Mutating an antibody Fv against a Burkholderiales DUF3551 protein

The binder covered a tyrosine-rich helical surface and an adjoining loop on its target, a DUF3551 domain-containing protein from Burkholderiales. All structures here were modeled, so every binding effect is a prediction, not a measurement.

Target sequence: MKRAFWSLVARPLLLASTLATTVVSAGTCPGMPDSQIPAACQSKATAMSQAAYTTVYNAVIQSCAPSGAPNCPYYADQEATKVKNSVYATQYNQCISSGGPC

Starting Fv: VH: EVQLVESGGGLVQPGGSLRLSCAASGFTFSDYFMTWVRQAPGKGLEWVSVIFSSGRTYYADSVKGRFTISRHNSKNTLFLQMNSLRAEDTAVYYCARGTKKFAFDVWGQGTTVTVSS VL: DIQMTQSPSSLSASVGDRVTITCRASQSIENYLNWYQQKPGKAPKLLIFAASSLATGAPSRFSGSGSGTDFTLTISSLQPEDFATYYCQQSYNFLPVTFGQGTKLEIK

Computed backbone of the complex, before any changes:
Amino acid sequence: MKRAFWSLVARPLLLASTLATTVVSAGTCPGMPDSQIPAACQSKATAMSQAAYTTVYNAVIQSCAPSGAPNCPYYADQEATKVKNSVYATQYNQCISSGGPC
Amino acid sequence: EVQLVESGGGLVQPGGSLRLSCAASGFTFSDYFMTWVRQAPGKGLEWVSVIFSSGRTYYADSVKGRFTISRHNSKNTLFLQMNSLRAEDTAVYYCARGTKKFAFDVWGQGTTVTVSS
Amino acid sequence: DIQMTQSPSSLSASVGDRVTITCRASQSIENYLNWYQQKPGKAPKLLIFAASSLATGAPSRFSGSGSGTDFTLTISSLQPEDFATYYCQQSYNFLPVTFGQGTKLEIK
Repeated sequence: MKRAFWSLVARPLLLASTLATTVVSAGTCPGMPDSQIPAACQSKATAMSQAAYTTVYNAVIQSCAPSGAPNCPYYADQEATKVKNSVYATQYNQCISSGGPC
Repeated sequence: EVQLVESGGGLVQPGGSLRLSCAASGFTFSDYFMTWVRQAPGKGLEWVSVIFSSGRTYYADSVKGRFTISRHNSKNTLFLQMNSLRAEDTAVYYCARGTKKFAFDVWGQGTTVTVSS
Repeated sequence: DIQMTQSPSSLSASVGDRVTITCRASQSIENYLNWYQQKPGKAPKLLIFAASSLATGAPSRFSGSGSGTDFTLTISSLQPEDFATYYCQQSYNFLPVTFGQGTKLEIK
């Protein structure tokens, strides 16, 4: 119970009550309103997940194409998309838990 | 009922542009790769472009650099932006749904593009 | 690119006839071969996929056979509604997708 209060409630309330002079302690991005944190985390998770997609796609192509297997681009896309979705979920949740992308 | 409906065809001068749309219904659009196939008057079927569910794209050499395939998964819509149009681009343009068995199992009715002076 | 060659380019047949159309690939495509029917003024319709698998909604008088480079579409007893052009398409390497030039079937 206290850990849930600390992670969900204590950060915003503590910042609101104690920080007339410093927004920096409220989150990892000074000056960012709390209402903008979900969109900022979506942007970060999107960029990281796209990079993971590209890395995995290229790796699968490089292993699949020499094998002579049919339709390597389709299978590379399928595997890279699975990794992309996993990375997005992980990075978004970590960003939200950290109070922003910075 | 699974449906694809193309629109946006018309008459255009050489060098002009058109944007084709393909509205999908009756299936989870984001799960499928989508394609454009064209057919010139009295001719056979010619593949134009494919887009995977991820947004990754591929093009026939005859349209590379001039055409752009795209999709808006939340609106169930496939697009083909056609630039620098030529007389040889005159055709009926079909959108089609790709299967995991690499067949095109659902086709739209087609939209006609005429490139003429 | 994998070229697909159909034979014949056209044929005429009577209702009730057994009709055979062939498709040849320029290299082995295993069983990655599809057949489509296209009626005048209409979109193509998938008939056969994976060389021999009947597509949903396709009449059972249609059958496909072959593997490697040589493929056959057979209509066991031709019906009046089978007047159409038939296309084969390889799906072994769909970048690029390639179709045969088509076979026009006319009903006498």

Binder residues are marked VH or VL and numbered sequentially along each chain; unmarked residues are the target's. Initially, CDR-H2 lay against the helices around Tyr53, Tyr57 and Asp77, while CDR-L3 met the loop at Gly68, Pro70 and Asn71.

Mutant 1. VH Ser54→Gly removed a CDR-H2 side chain that hydrogen-bonded to Tyr53 and Asp77. Relative to the starting design, this strengthened the predicted association, making it the running best. The glycine backbone bonded to Asp77, Thr81 and Lys84, and the VH Ser53 backbone gained a bond to Asp77. Glycine probably let the loop settle closer to the helix, outweighing hydrogen bonds lost from VH Arg56 to Tyr53 and from CDR-L3 to Asn71.

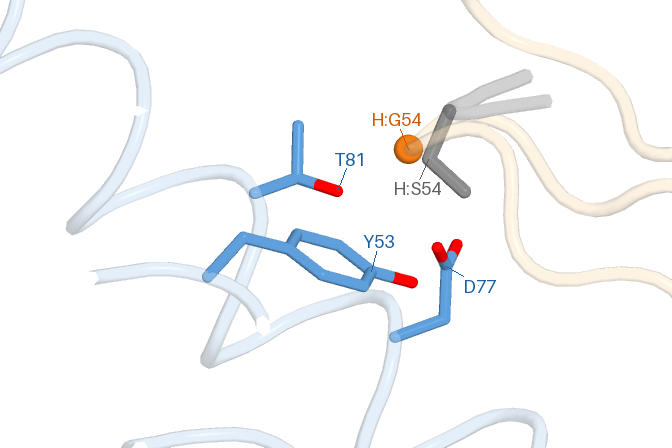
VH Ser54→Gly beside Tyr53, Asp77 and Thr81, with the old side chain gray, the new residue orange and target residues blue. Each close-up shows one of several predicted models, with close polar atoms joined by dashes; the text follows the consensus of the predictions, so the two can differ.

Mutant 2. VH Gly54→Ser and VH Arg56→Ser changed that glycine and an arginine resting against Tyr53 and Tyr57. With both in place, predicted binding was far weaker than for the running best. No reliable pose emerged. Disturbed backbone bonds and lost cover over the tyrosines may both have contributed.

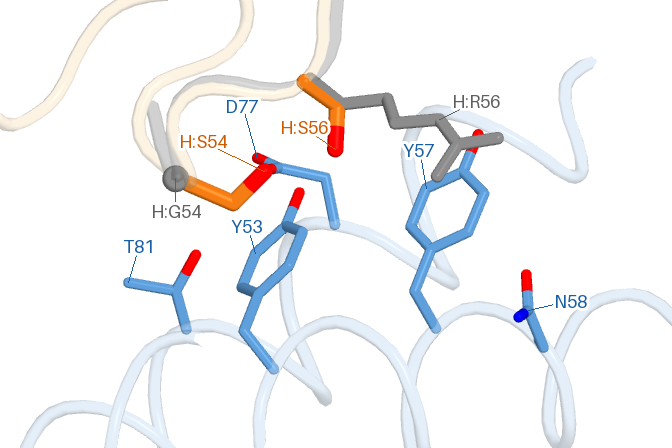
VH Gly54→Ser and Arg56→Ser, overlaid on the earlier pose near Tyr53, Tyr57 and Asp77.

Mutant 3. VH Phe102→Gln replaced a CDR-H3 ring packed against Asn71, Tyr74 and Tyr75, and VL Phe94→Thr replaced one grazing Asn71. Computed affinity fell sharply against the running best. The model could not place the binder confidently, perhaps because two polar residues suited this partly aromatic patch poorly.

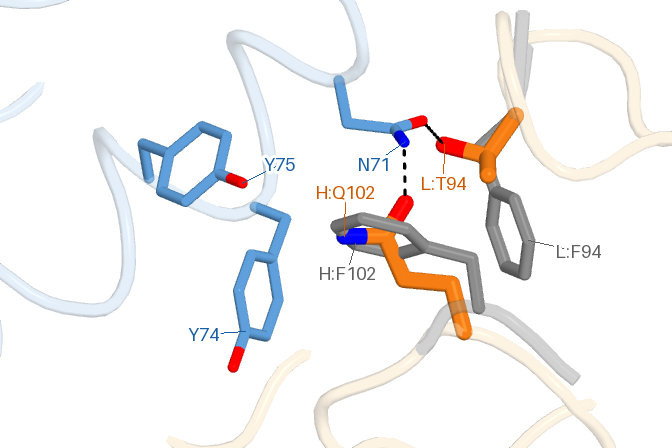
VH Phe102→Gln and VL Phe94→Thr with Asn71, Tyr74 and Tyr75.

Mutant 4. VH Ser53→Leu altered a residue whose backbone bonded to Asp77. This was predicted to be a comparable hit to the running best and was not kept. The bond survived, as a main-chain contact can, although VH Phe52 lost touch with Pro73.

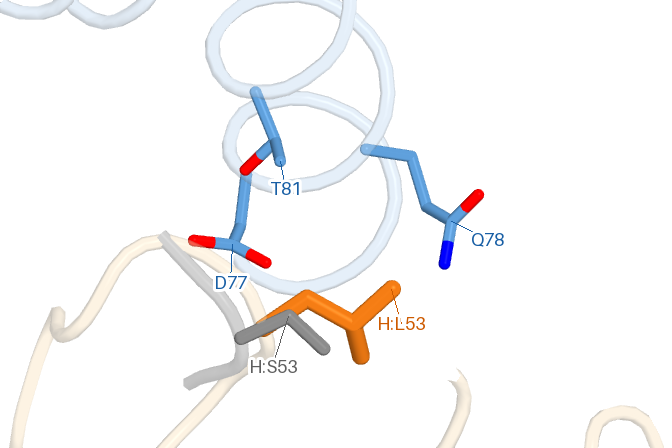
VH Ser53→Leu beside Asp77, Gln78 and Thr81.

Mutant 5. VH Gly54→Lys changed the glycine bonded to Asp77, Thr81 and Lys84, while VH Tyr58→Trp replaced a ring that hydrogen-bonded to Tyr57 and lay against Pro73. The variant was expected to bind much more loosely than the running best. Its pose was uncertain. Lysine may have crowded the helix, and tryptophan lacked the tyrosine hydroxyl.

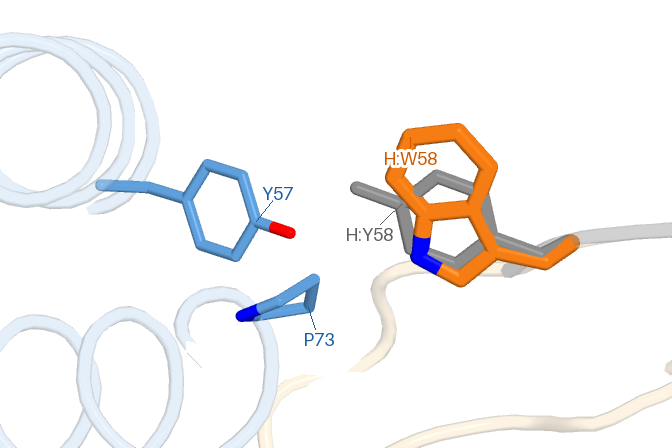
VH Tyr58→Trp, overlaid on the earlier pose near Tyr57 and Pro73.

Mutant 6. VL Leu95→Val shortened a CDR-L3 side chain that just brushed Pro73. In the model this made for an essentially unchanged binder, so the running best stayed. Valine made no consistent contact, suggesting that leucine's light touch had contributed little.

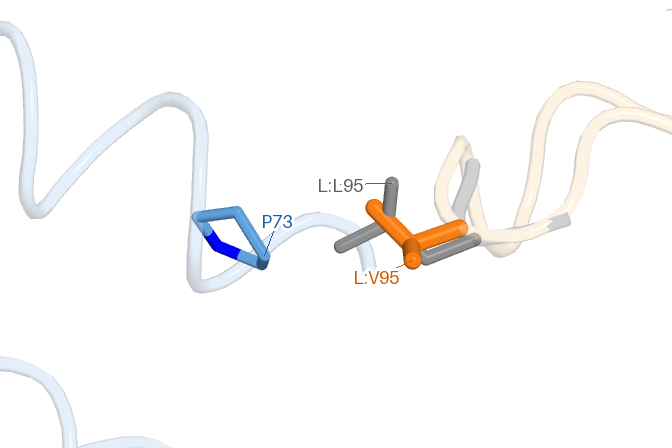
VL Leu95→Val beside Pro73.

Mutant 7. VH Gly54→Ser came with VL Leu95→Pro, changing the backbone-bonded glycine and the leucine brushing Pro73. Relative to the running best, the pair weakened the predicted association. The proline packed against Pro73, and bonds from VH Arg56 to Tyr53 and VL Phe94 to Asn71 returned. However, the serine bonded only to Asp77, and VH Ser53 lost its backbone bond. Reversing mutant 1 was the likely cost, though proline was not tested alone.

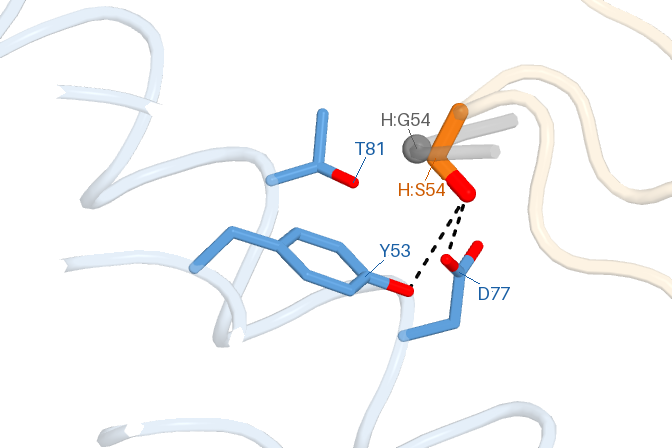
VH Gly54→Ser with Tyr53, Asp77 and Thr81.

Mutant 8. VH Phe52→Tyr added a hydroxyl to a ring packed against Pro73, Tyr74 and Asp77, and VH Gly54→Ser again replaced the helix-bound glycine. With these in place, modeled binding was much weaker than for the running best. No dependable pose was found. Burying a hydroxyl without a partner may have compounded the loss of glycine.

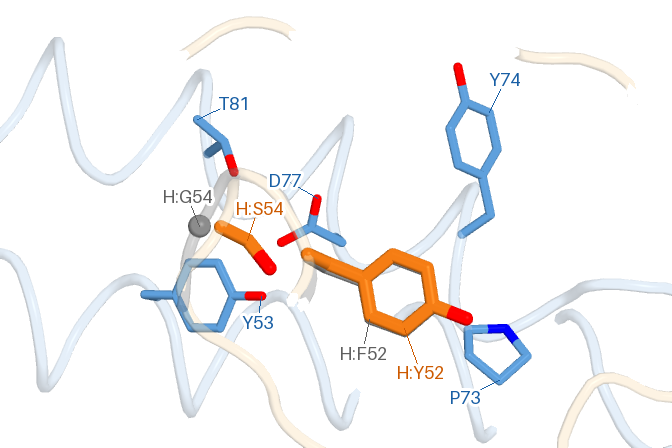
VH Phe52→Tyr and Gly54→Ser, overlaid on the earlier pose near Pro73, Tyr74 and Asp77.

Mutant 9. VH Arg56→Met replaced the arginine lying against Tyr53 and Tyr57, and VL Phe94→Ile replaced the ring grazing Asn71. Predicted affinity increased, and this pair became part of the running best. Methionine kept both tyrosine contacts without carrying a charge. Isoleucine packed against Asn71, and its backbone and that of VL Tyr92 regained bonds to it. Either a better hydrophobic match or a better-seated CDR-L3 could have been responsible.

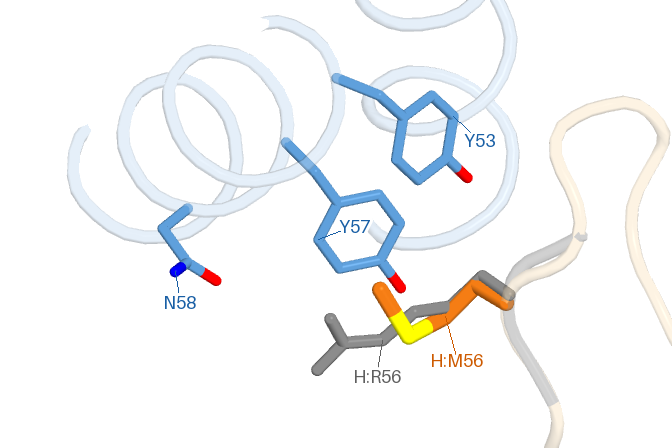
VH Arg56→Met beside Tyr53, Tyr57 and Asn58.

Mutant 10. VH Ser53→Thr and VH Met56→Ser changed the serine bonded to Asp77 and the methionine covering Tyr53 and Tyr57. This was a weaker predicted hit than the running best. Threonine added bonds to Asp77 and Gln78, and the new serine bonded to Asp77 but left the tyrosines. The extra polar contacts apparently did not repay the lost packing.

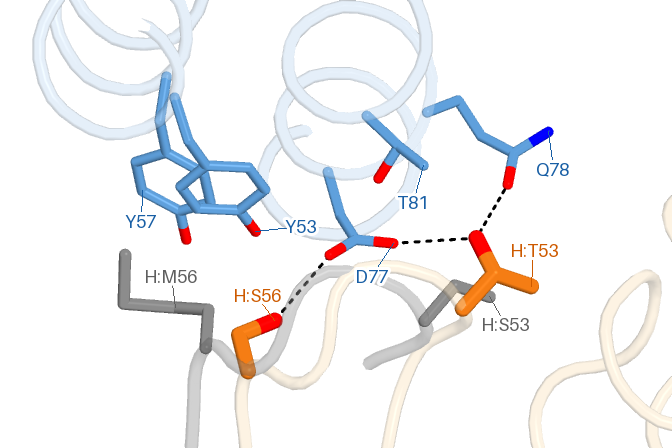
VH Ser53→Thr and Met56→Ser with Tyr53, Tyr57, Asp77 and Gln78.

Mutant 11. VH Phe33→Thr removed a CDR-H1 ring from Tyr74, and VH Gly55→Asp changed a residue in faint contact with Tyr53 and Asp77. The variant was expected to bind far more loosely than the running best. Its placement was unreliable. Lost aromatic packing and a negative charge near Asp77 were both plausible causes.

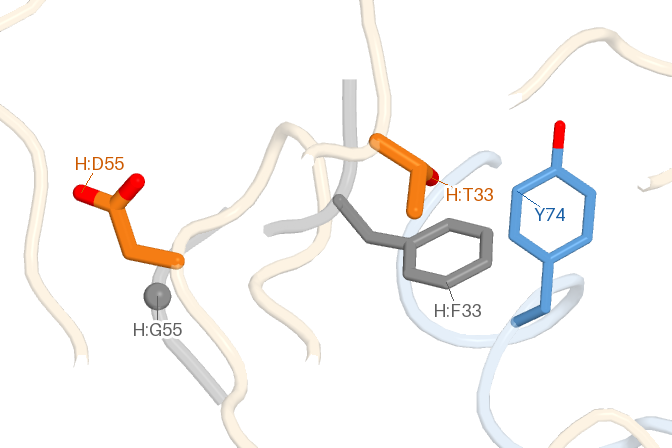
VH Phe33→Thr and Gly55→Asp, with Tyr74 drawn.

Mutant 12. VH Phe52→Tyr, at the ring contacting Pro73, Tyr74 and Asp77, was paired with VH Gly55→Asn, at the glycine skimming Tyr53 and Asp77. Together they made for a much worse predicted binder than the running best. Again no convincing pose formed. The hydroxyl may have fitted poorly, or the turn may have needed glycine's flexibility.

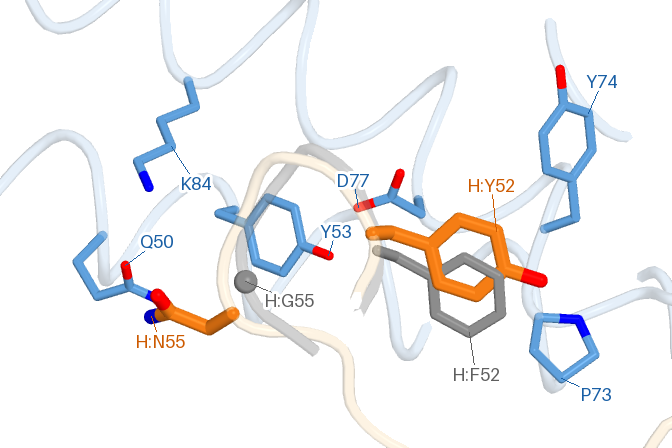
VH Phe52→Tyr and Gly55→Asn, overlaid on the earlier pose near Tyr53, Pro73, Tyr74 and Asp77.

Mutant 13. VH Lys101→Glu reversed a CDR-H3 charge that had no lasting target contact, and VL Leu95→Val shortened the leucine, by now packed against Pro73. The pair strengthened the predicted association and was carried forward. Valine still met Pro73, the VH Ser53 side chain bonded to Asp77, and VL Tyr92 gained bonds to the backbones of Gly68 and Asn71. Glutamate made no steady contact, so any effect of it was probably indirect. Valine alone had been neutral, but in an earlier background, leaving the credit unsettled.

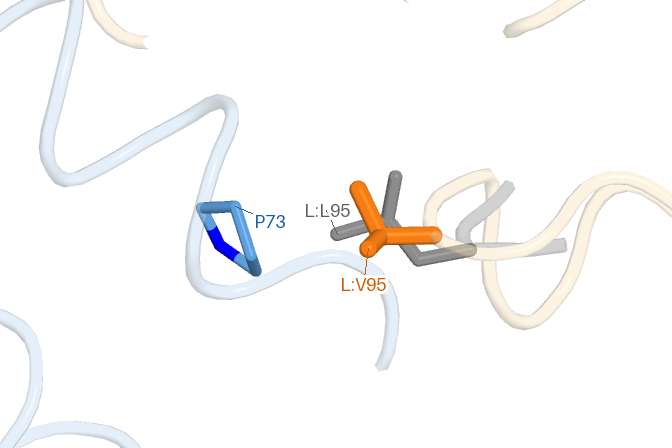
VL Leu95→Val next to Pro73.

Mutant 14. VH Ser53→His replaced the serine now doubly bonded to Asp77, and VL Asn93→Leu changed a residue at the edge of Asn71. With both in place, computed binding was far weaker than for the running best. Yet histidine bonded to Asp77 and Gln78 and packed against both and Thr81, while leucine still grazed Asn71. The contacts did not explain the drop.

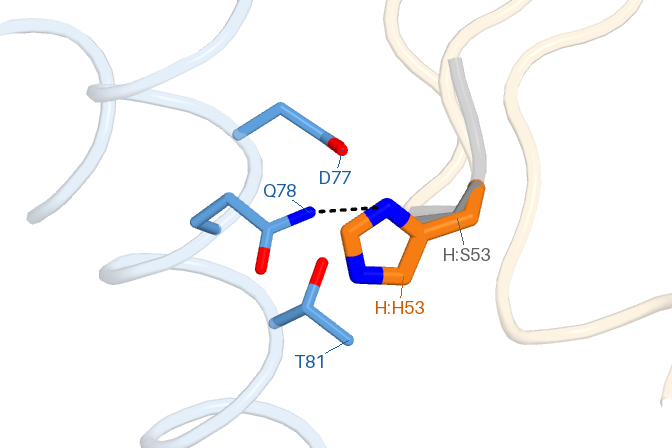
VH Ser53→His with Asp77, Gln78 and Thr81.

Mutant 15. VH Ser53→Pro and VH Gly54→Ser changed both residues whose backbones bonded to Asp77. Predicted affinity decreased steeply from the running best. Proline, which has no backbone NH, hardly reached Asp77, and serine bonded to Asp77 alone. Losing the backbone network probably outweighed a new contact between VL Ile94 and Tyr74.

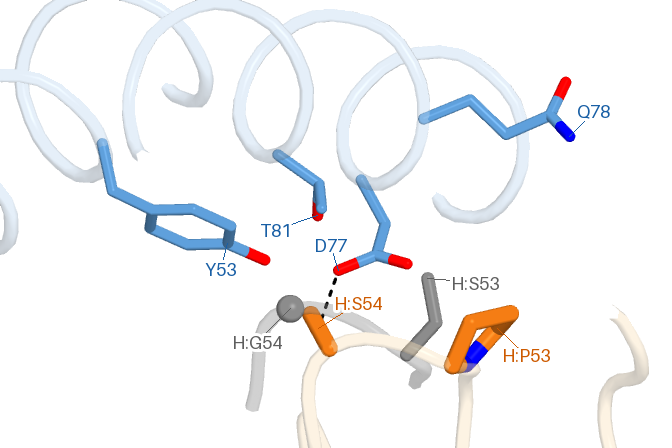
VH Ser53→Pro and Gly54→Ser with Tyr53, Asp77, Gln78 and Thr81.

The overall best was mutant 13, carrying VH Ser54→Gly, Arg56→Met and Lys101→Glu with VL Phe94→Ile and Leu95→Val. It had a confidently modeled interface and was predicted to bind far better than the starting Fv.

Final Fv: VH: EVQLVESGGGLVQPGGSLRLSCAASGFTFSDYFMTWVRQAPGKGLEWVSVIFSGGMTYYADSVKGRFTISRHNSKNTLFLQMNSLRAEDTAVYYCARGTKEFAFDVWGQGTTVTVSS VL: DIQMTQSPSSLSASVGDRVTITCRASQSIENYLNWYQQKPGKAPKLLIFAASSLATGAPSRFSGSGSGTDFTLTISSLQPEDFATYYCQQSYNIVPVTFGQGTKLEIK

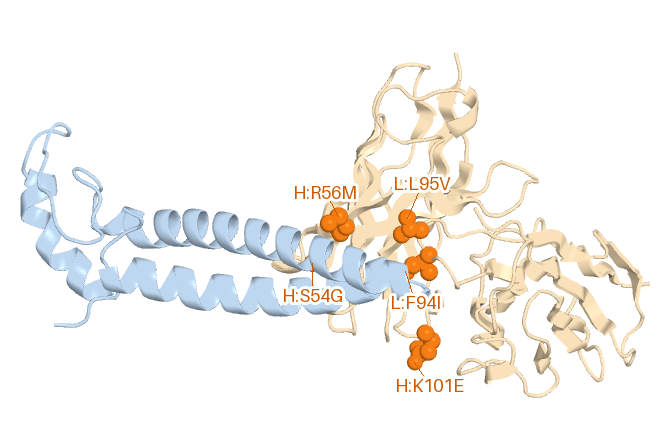
The final complex, with the target pale blue, the binder pale orange and side chains differing from the start as orange spheres.

On the helices, the predictions favored close backbone contact: glycine at VH 54 bonding to Asp77, Thr81 and Lys84, supported by serine at VH 53. They also favored a long side chain such as methionine at VH 56, over Tyr53 and Tyr57. The best design kept VH Phe33, Phe52 and Phe102 around Tyr74, and VH Tyr58 against Tyr57 and Pro73. At the target's loop, it used VL Tyr32 and Tyr92 on Pro70 and CDR-L3 backbone bonds to Asn71, with branched hydrophobic residues at VL 94 and 95 and, away from direct contact, glutamate at VH 101.

The predictions argued most clearly against a side chain at VH 54. Replacing VH Gly55 or the VH aromatics, shortening VH 56, or putting proline or histidine at VH 53 also looked unfavorable, though each was tested only alongside another mutation. Extra hydrogen bonds alone were no guarantee of better predicted binding.